Engineer: A lone tryptophan sits in one helix of our target, the mitochondrial import inner membrane translocase subunit TIM13 from Gibberella zeae.

The target sequence is MDSTQVKAAVIKQVQQEANLVNARTLIEKLQETCFEKCVPKPGTSLSSGETTCMTSCMEKYMAAWNMVNSAYIARLRQESGH

The starting antibody Fv is VH: EVQLVESGGGLVQPGGSLRLSCAASGFILSFASMNWVRQAPGKGLEWVGEIGGMGEGRTTHYAESVKGRFTISRDDSKNSLYLQMNSLKTEDTAVYYCARIPKGGYYFVGLFDDSDPWGQGTTVTVSS VL: DIVMTQTPLSLSVTPGQPASISCKSSQSLLDEYGFINLNWVLQKPGQSPQRLIYEASFRDSGVPDRFSGSGSGTDFTLKISRVEAEDVGVYYCMQILTGPTFGQGTKLEIK

Analyst: Every structure and outcome here comes from a model's prediction, and none from an experiment. Numbering runs sequentially along each chain, and binder residues carry VH or VL. The starting design, which has no reliable pose on the target, is our reference until something beats it.

Engineer: What does VH G55A, in CDR-H2, do?

Analyst: It is predicted to bind just as poorly. With or without the added methyl group, the antibody cannot be placed with confidence.

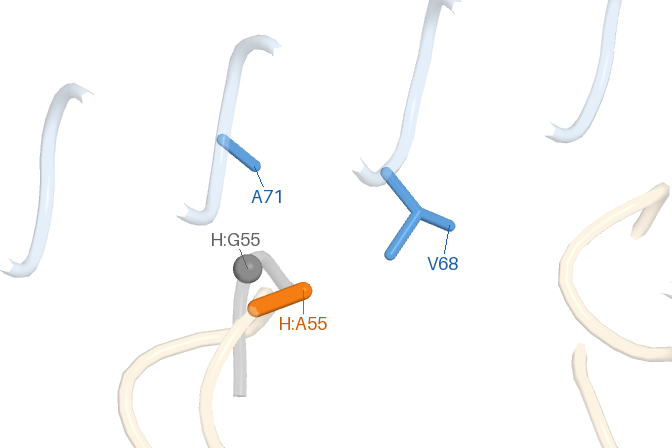
VH G55A near target Val68 and Ala71, with the old binder laid onto the new pose, the old side chain gray, the new one orange and target residues blue. Here and below, any dashes link polar atoms that lie close in one sampled model; a bond that most other predictions lack is treated as absent in the text.

Engineer: And VH E56Q+K103R with VL F35Y?

Analyst: The score is no better. Removing a charge in CDR-H2, exchanging basic residues in CDR-H3 and adding a hydroxyl in CDR-L1 leave the pose unresolved.

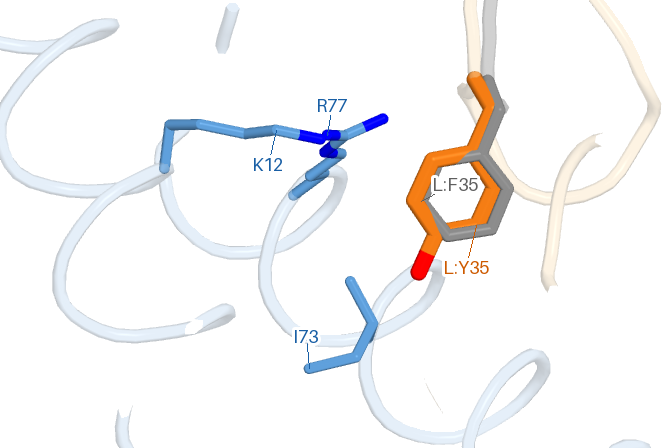
VL F35Y with target Lys12, Ile73 and Arg77, the old binder overlaid on the new pose.

Engineer: What about VH G110L+D113W, both in CDR-H3?

Analyst: Expected binding stays equally poor. The loop gains considerable hydrophobic surface, but no dependable contacts emerge.

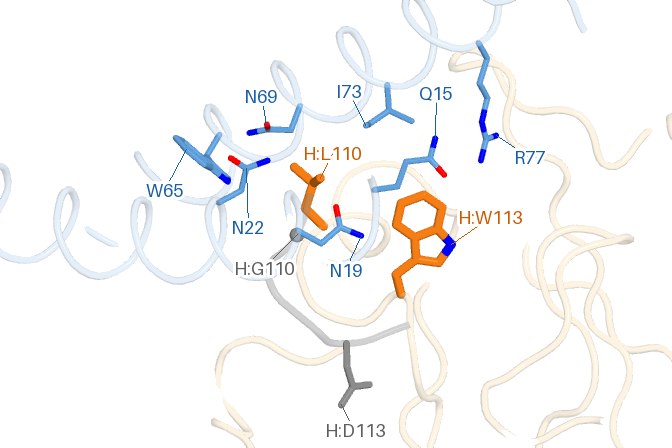
VH G110L+D113W with target residues including Asn19, Trp65, Asn69 and Ile73.

Engineer: How does VH I28L fare in CDR-H1?

Analyst: It ties with the reference. The mutation only moves a side-chain branch, and the placement remains uncertain.

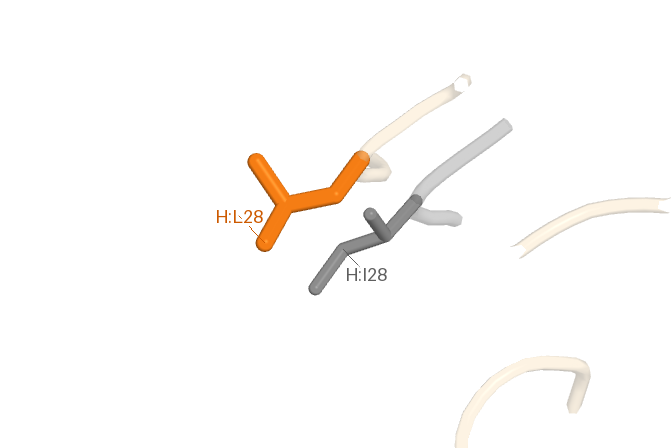
VH I28L, with no target residue close enough to draw.

Engineer: The next step is VL E55W, in CDR-L2.

Analyst: No gain in binding is predicted. A large aromatic ring replaces an acid without settling the pose.

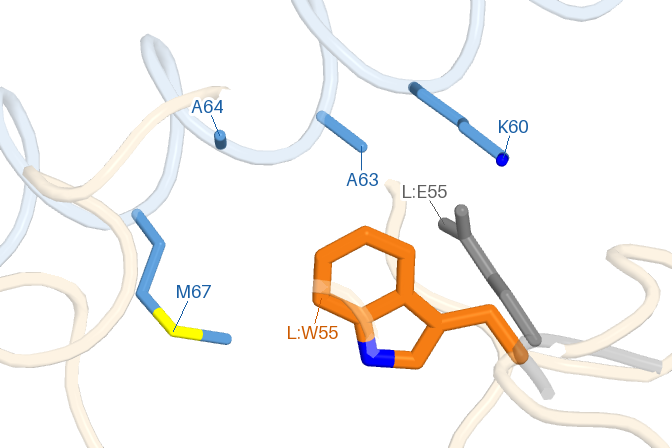
VL E55W with target Lys60, Ala63, Ala64 and Met67, the old binder overlaid on the new pose.

Engineer: What does VL F35Y do alone?

Analyst: By the score, nothing. The hydroxyl could form a hydrogen bond, but there is no trustworthy interface in which to find a partner.

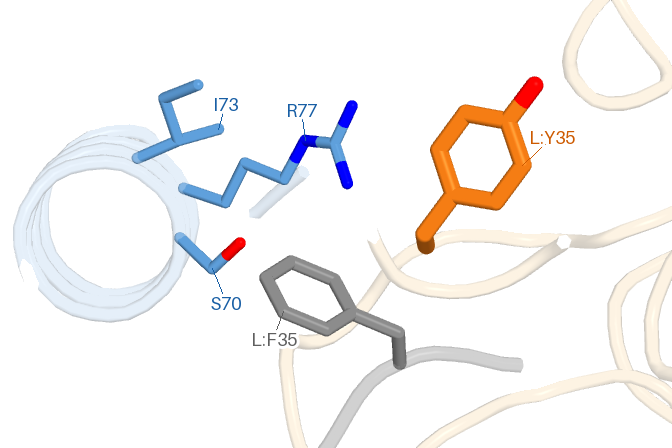
VL F35Y with target Ser70, Ile73 and Arg77.

Engineer: And VH Y106F with VL F35I?

Analyst: This is expected to be an equally poor binder. CDR-H3 loses a hydroxyl and CDR-L1 a ring, and the pose stays doubtful.

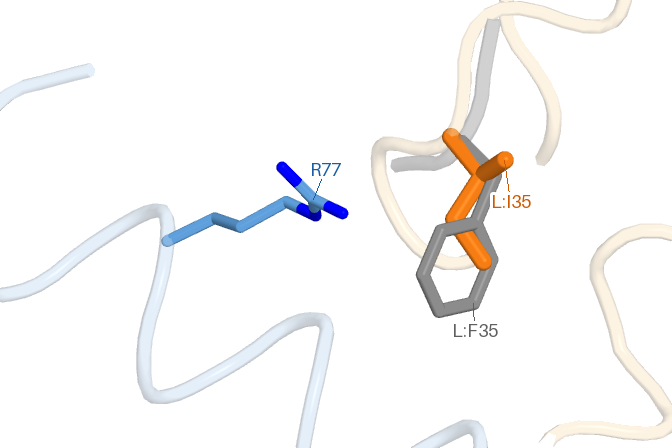
VL F35I with target Arg77, the old binder overlaid on the new pose.

Engineer: How about VH L111W with VL F35Y?

Analyst: It is level with the reference, which is still the starting design. The extra bulk in CDR-H3 and the CDR-L1 hydroxyl yield no convincing placement.

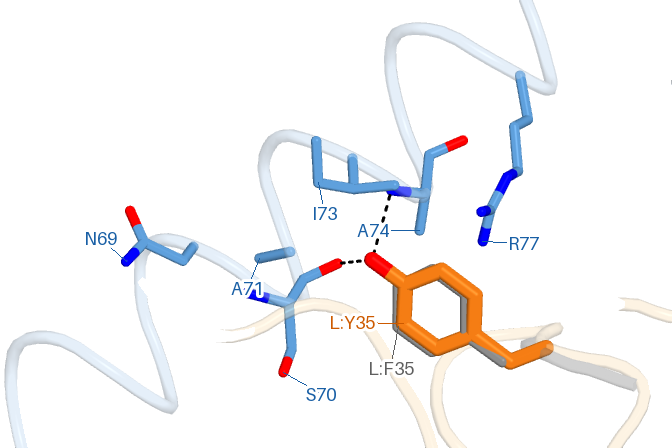
VL F35Y with target residues including Ser70, Ile73, Ala74 and Arg77, the old binder overlaid on the new pose.

Engineer: What comes of VH F108Y+G110L with VL R59Q?

Analyst: This design is predicted to bind far better and becomes the reference. There is now a credible pose, with VH Leu110 in CDR-H3 resting against target Trp65, Asn69 and Ile73, successive turns on one helix face. Neither VH Tyr108 nor VL Gln59, in CDR-L2, keeps steady contact with the target.

Leucine plausibly covers surface that glycine cannot, while restricting the loop's flexibility. Still, the mutations arrive together, and G110L does not help when paired with D113W, so it cannot take sole credit.

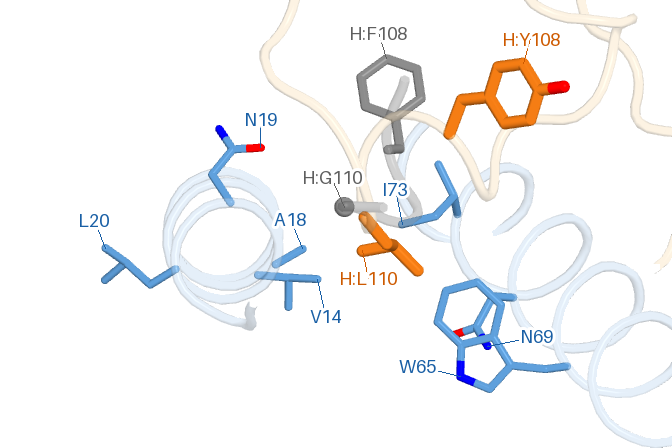
VH F108Y+G110L with target residues including Asn19, Trp65, Asn69 and Ile73.

Engineer: What if that position then changes again, as VH L110Q?

Analyst: Predicted binding is about the same, so the reference keeps leucine. Glutamine still lies against target Trp65, gives up Ile73 and hydrogen bonds to Asn69. Elsewhere, VH Tyr106 replaces VL Phe35 against target Arg77 and hydrogen bonds to it, while VL Tyr54 gains a hydrogen bond to target His82. The polar contacts may offset the lost packing, suggesting that the position need not be strictly hydrophobic.

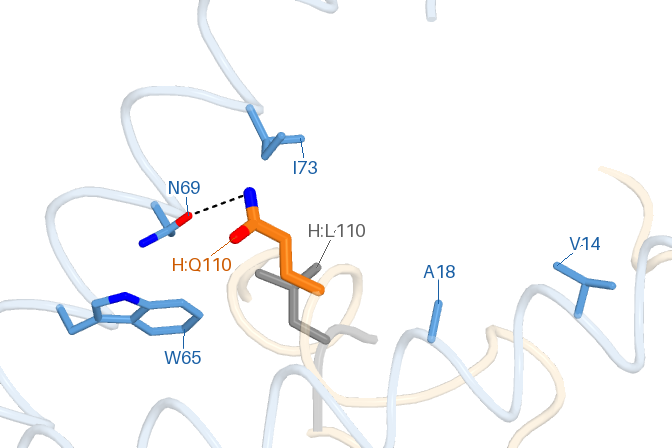
VH L110Q with target Val14, Ala18, Trp65, Asn69 and Ile73.

Engineer: What does VH F31L do in CDR-H1?

Analyst: It gives what is expected to be a stronger binder, and it is carried forward. Phenylalanine touches target Ala23, Leu26, Ile27 and Met62, and leucine keeps all but Leu26. VH Met54 gains packing against target Glu59, while the backbones of VH Gly55 and Gly57 lose their hydrogen bonds to it. VL Phe58 also leaves target His82.

A smaller, more flexible side chain may sit more comfortably on this hydrophobic patch, though the contacts alone do not explain the gain.

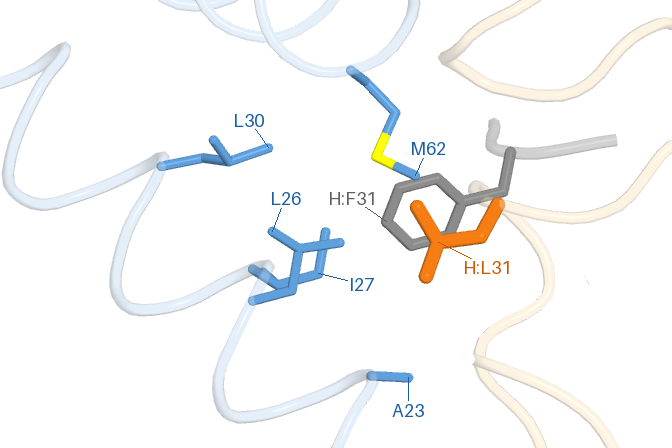
VH F31L with target Ala23, Leu26, Ile27, Leu30 and Met62.

Engineer: And VH I28Y with VL F35Y?

Analyst: The pair is superior by the score, and both join the reference. VH Ile28 reaches target Ala23 and Arg24, whereas tyrosine also covers Leu20 and Ile27, probably because its ring spans more of the helix. VL Phe35 lies against target Ile73, Ala74 and Arg77, but tyrosine there has no lasting contact.

Meanwhile, the backbones of VH Tyr106 and Tyr107 gain hydrogen bonds to target Ser70, VH Tyr106 reaches target Ala74, and VH Asp113 loses its hydrogen bond to target Gln16. The wider coverage by VH Tyr28 is an appealing explanation, but neither mutation is tested alone on this background.

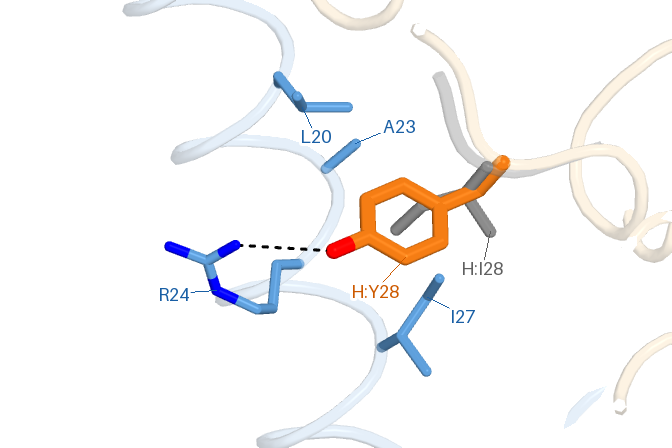
VH I28Y with target Leu20, Ala23, Arg24 and Ile27.

Engineer: The next step is VH Y107T+L111Q+D113N, all in CDR-H3.

Analyst: It is predicted to bind far worse, so the reference stands. VH Tyr107 lies against target Trp65 and Asn66 and makes its backbone bond to Ser70, and threonine keeps none of that. VH Leu111 touches target Ala23 and Trp65, while glutamine retains Ala23 but trades Trp65 for packing and a backbone hydrogen bond with Asn19. VH Asn113 hydrogen bonds to target Asn19 too, in place of the aspartate's contact with Gln16.

The neighbours also shift. VH Tyr106 leaves target Ser70, Ile73 and Ala74 for Asn66, VH Tyr108 meets target Ile73, and VH Val2 meets target Gln16. I infer that the new contacts cannot repay the lost nonpolar cover on the tryptophan, although no single mutation can be blamed.

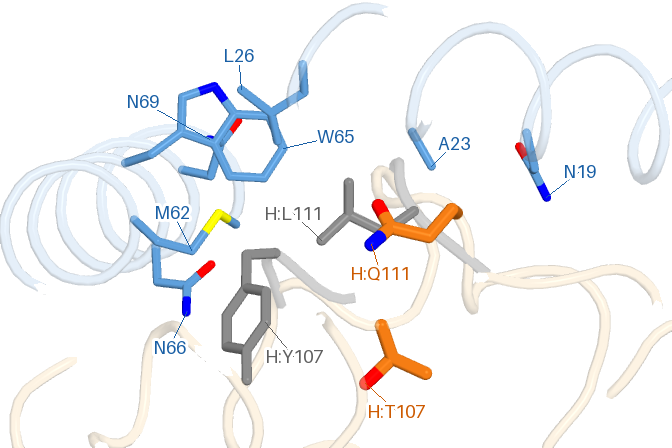
VH Y107T+L111Q with target residues including Asn19, Ala23, Trp65 and Asn66.

Engineer: How does VH D114Q with VL E55Y+S61E fare?

Analyst: By the score it is far inferior, and it is dropped. In the reference, VL Glu55 forms a salt bridge with target Arg77, while VH Asp114 and VL Ser61 only graze target Lys12. The mutant has no reliable pose. Tyrosine cannot supply the charge for that bridge, which is a likely cause, though the other mutations alter charge as well.

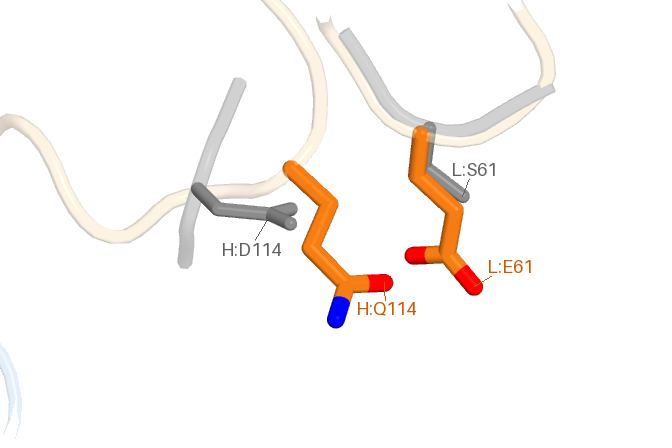
VH D114Q and VL S61E, the old binder overlaid on the new pose, with no target residue close enough to draw.

Engineer: What about VH M54K+Y107Q with VL E55Y?

Analyst: A much weaker binder is expected, and the reference is unchanged. VH Met54 normally rests against target Met58, Glu59 and Met62, but the mutant can no longer be placed confidently. Lysine might pair with the glutamate, yet its charge probably suits the methionines poorly. The ring on target Trp65 and the acid facing target Arg77 disappear too, so the causes cannot be separated.

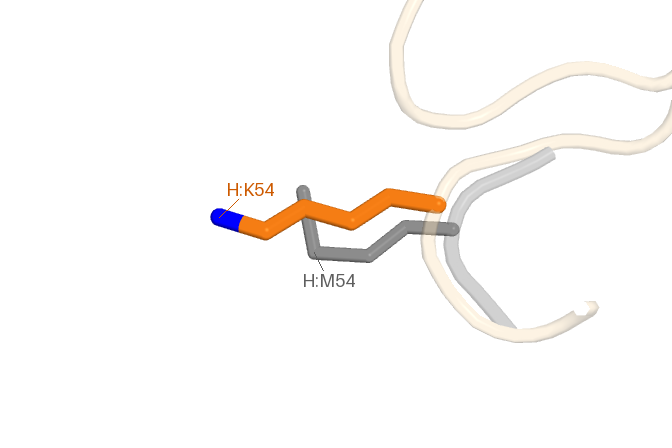
VH M54K, the old binder overlaid on the new pose, with no target residue near enough to show.

Engineer: And VH Y28G+Y106E with VL S61E?

Analyst: Predicted binding is far worse, so none of these is kept. The pose again becomes uncertain. Glycine removes the ring that spans target Leu20, Ala23, Arg24 and Ile27. VH Tyr106 covers target Ile73, Ala74 and Arg77, with hydrogen bonds to Arg77 and Ser70. Glutamate could attract the arginine but presumably cannot replace that packing. VL S61E, beside target Lys12, may also contribute.

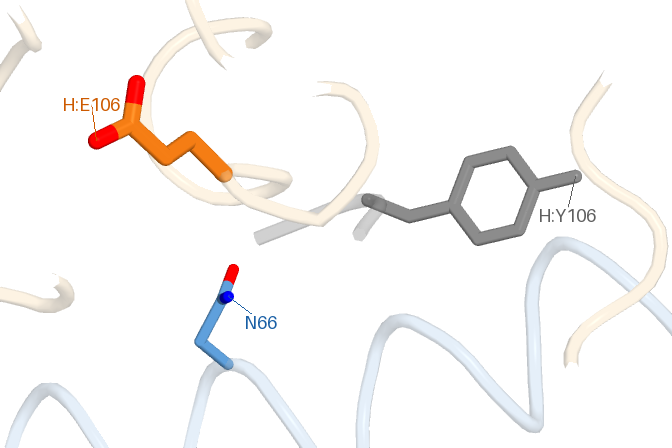
VH Y106E with target Asn66, the old binder overlaid on the new pose.

Engineer: Which design is best overall?

Analyst: The one carrying VH I28Y+F31L+F108Y+G110L and VL F35Y+R59Q. It is predicted to bind far better than the start, with moderate confidence in the modelled interface.

Its sequence is VH: EVQLVESGGGLVQPGGSLRLSCAASGFYLSLASMNWVRQAPGKGLEWVGEIGGMGEGRTTHYAESVKGRFTISRDDSKNSLYLQMNSLKTEDTAVYYCARIPKGGYYYVLLFDDSDPWGQGTTVTVSS VL: DIVMTQTPLSLSVTPGQPASISCKSSQSLLDEYGYINLNWVLQKPGQSPQRLIYEASFQDSGVPDRFSGSGSGTDFTLKISRVEAEDVGVYYCMQILTGPTFGQGTKLEIK

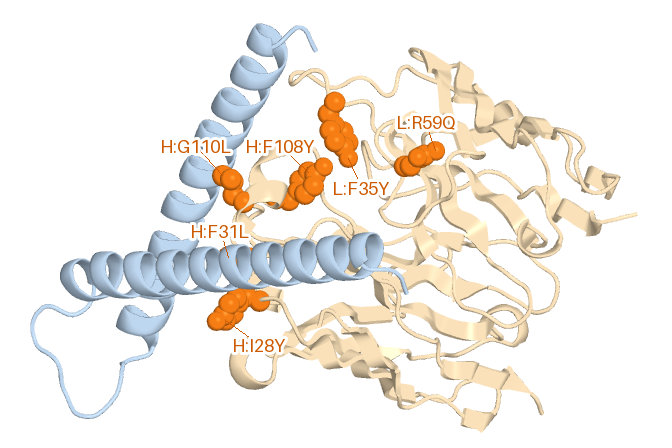
The whole final complex, with the target pale blue, the binder pale orange and side chains that differ from the start as orange spheres.

Engineer: So what does this target want from a binder?

Analyst: The predictions favor aromatic and aliphatic cover on its helices. VH Tyr107, Leu110 and Leu111 gather around target Trp65, with glutamine tolerated at VH 110. The patch around target Ala23 and Ile27 takes tyrosine at VH 28 and prefers leucine to phenylalanine at VH 31. VH Met54 meets target Met58 and Met62, while VH Tyr106 and VL Tyr33 cover the surface around target Ala74.

Polar contacts complete the favored interface. VL Glu55 pairs with target Arg77, and VH Arg58 with target Glu59. The backbones of VH Tyr106 and Tyr107 hydrogen bond to target Ser70, and those of VH Val109 and Phe112 to target Asn19.

The predictions disfavor combinations that put small, polar or charged side chains at VH 28, 54, 106, 107 or 111, or that remove the acid at VL 55. Those warnings come from grouped mutations, so each position's share remains uncertain.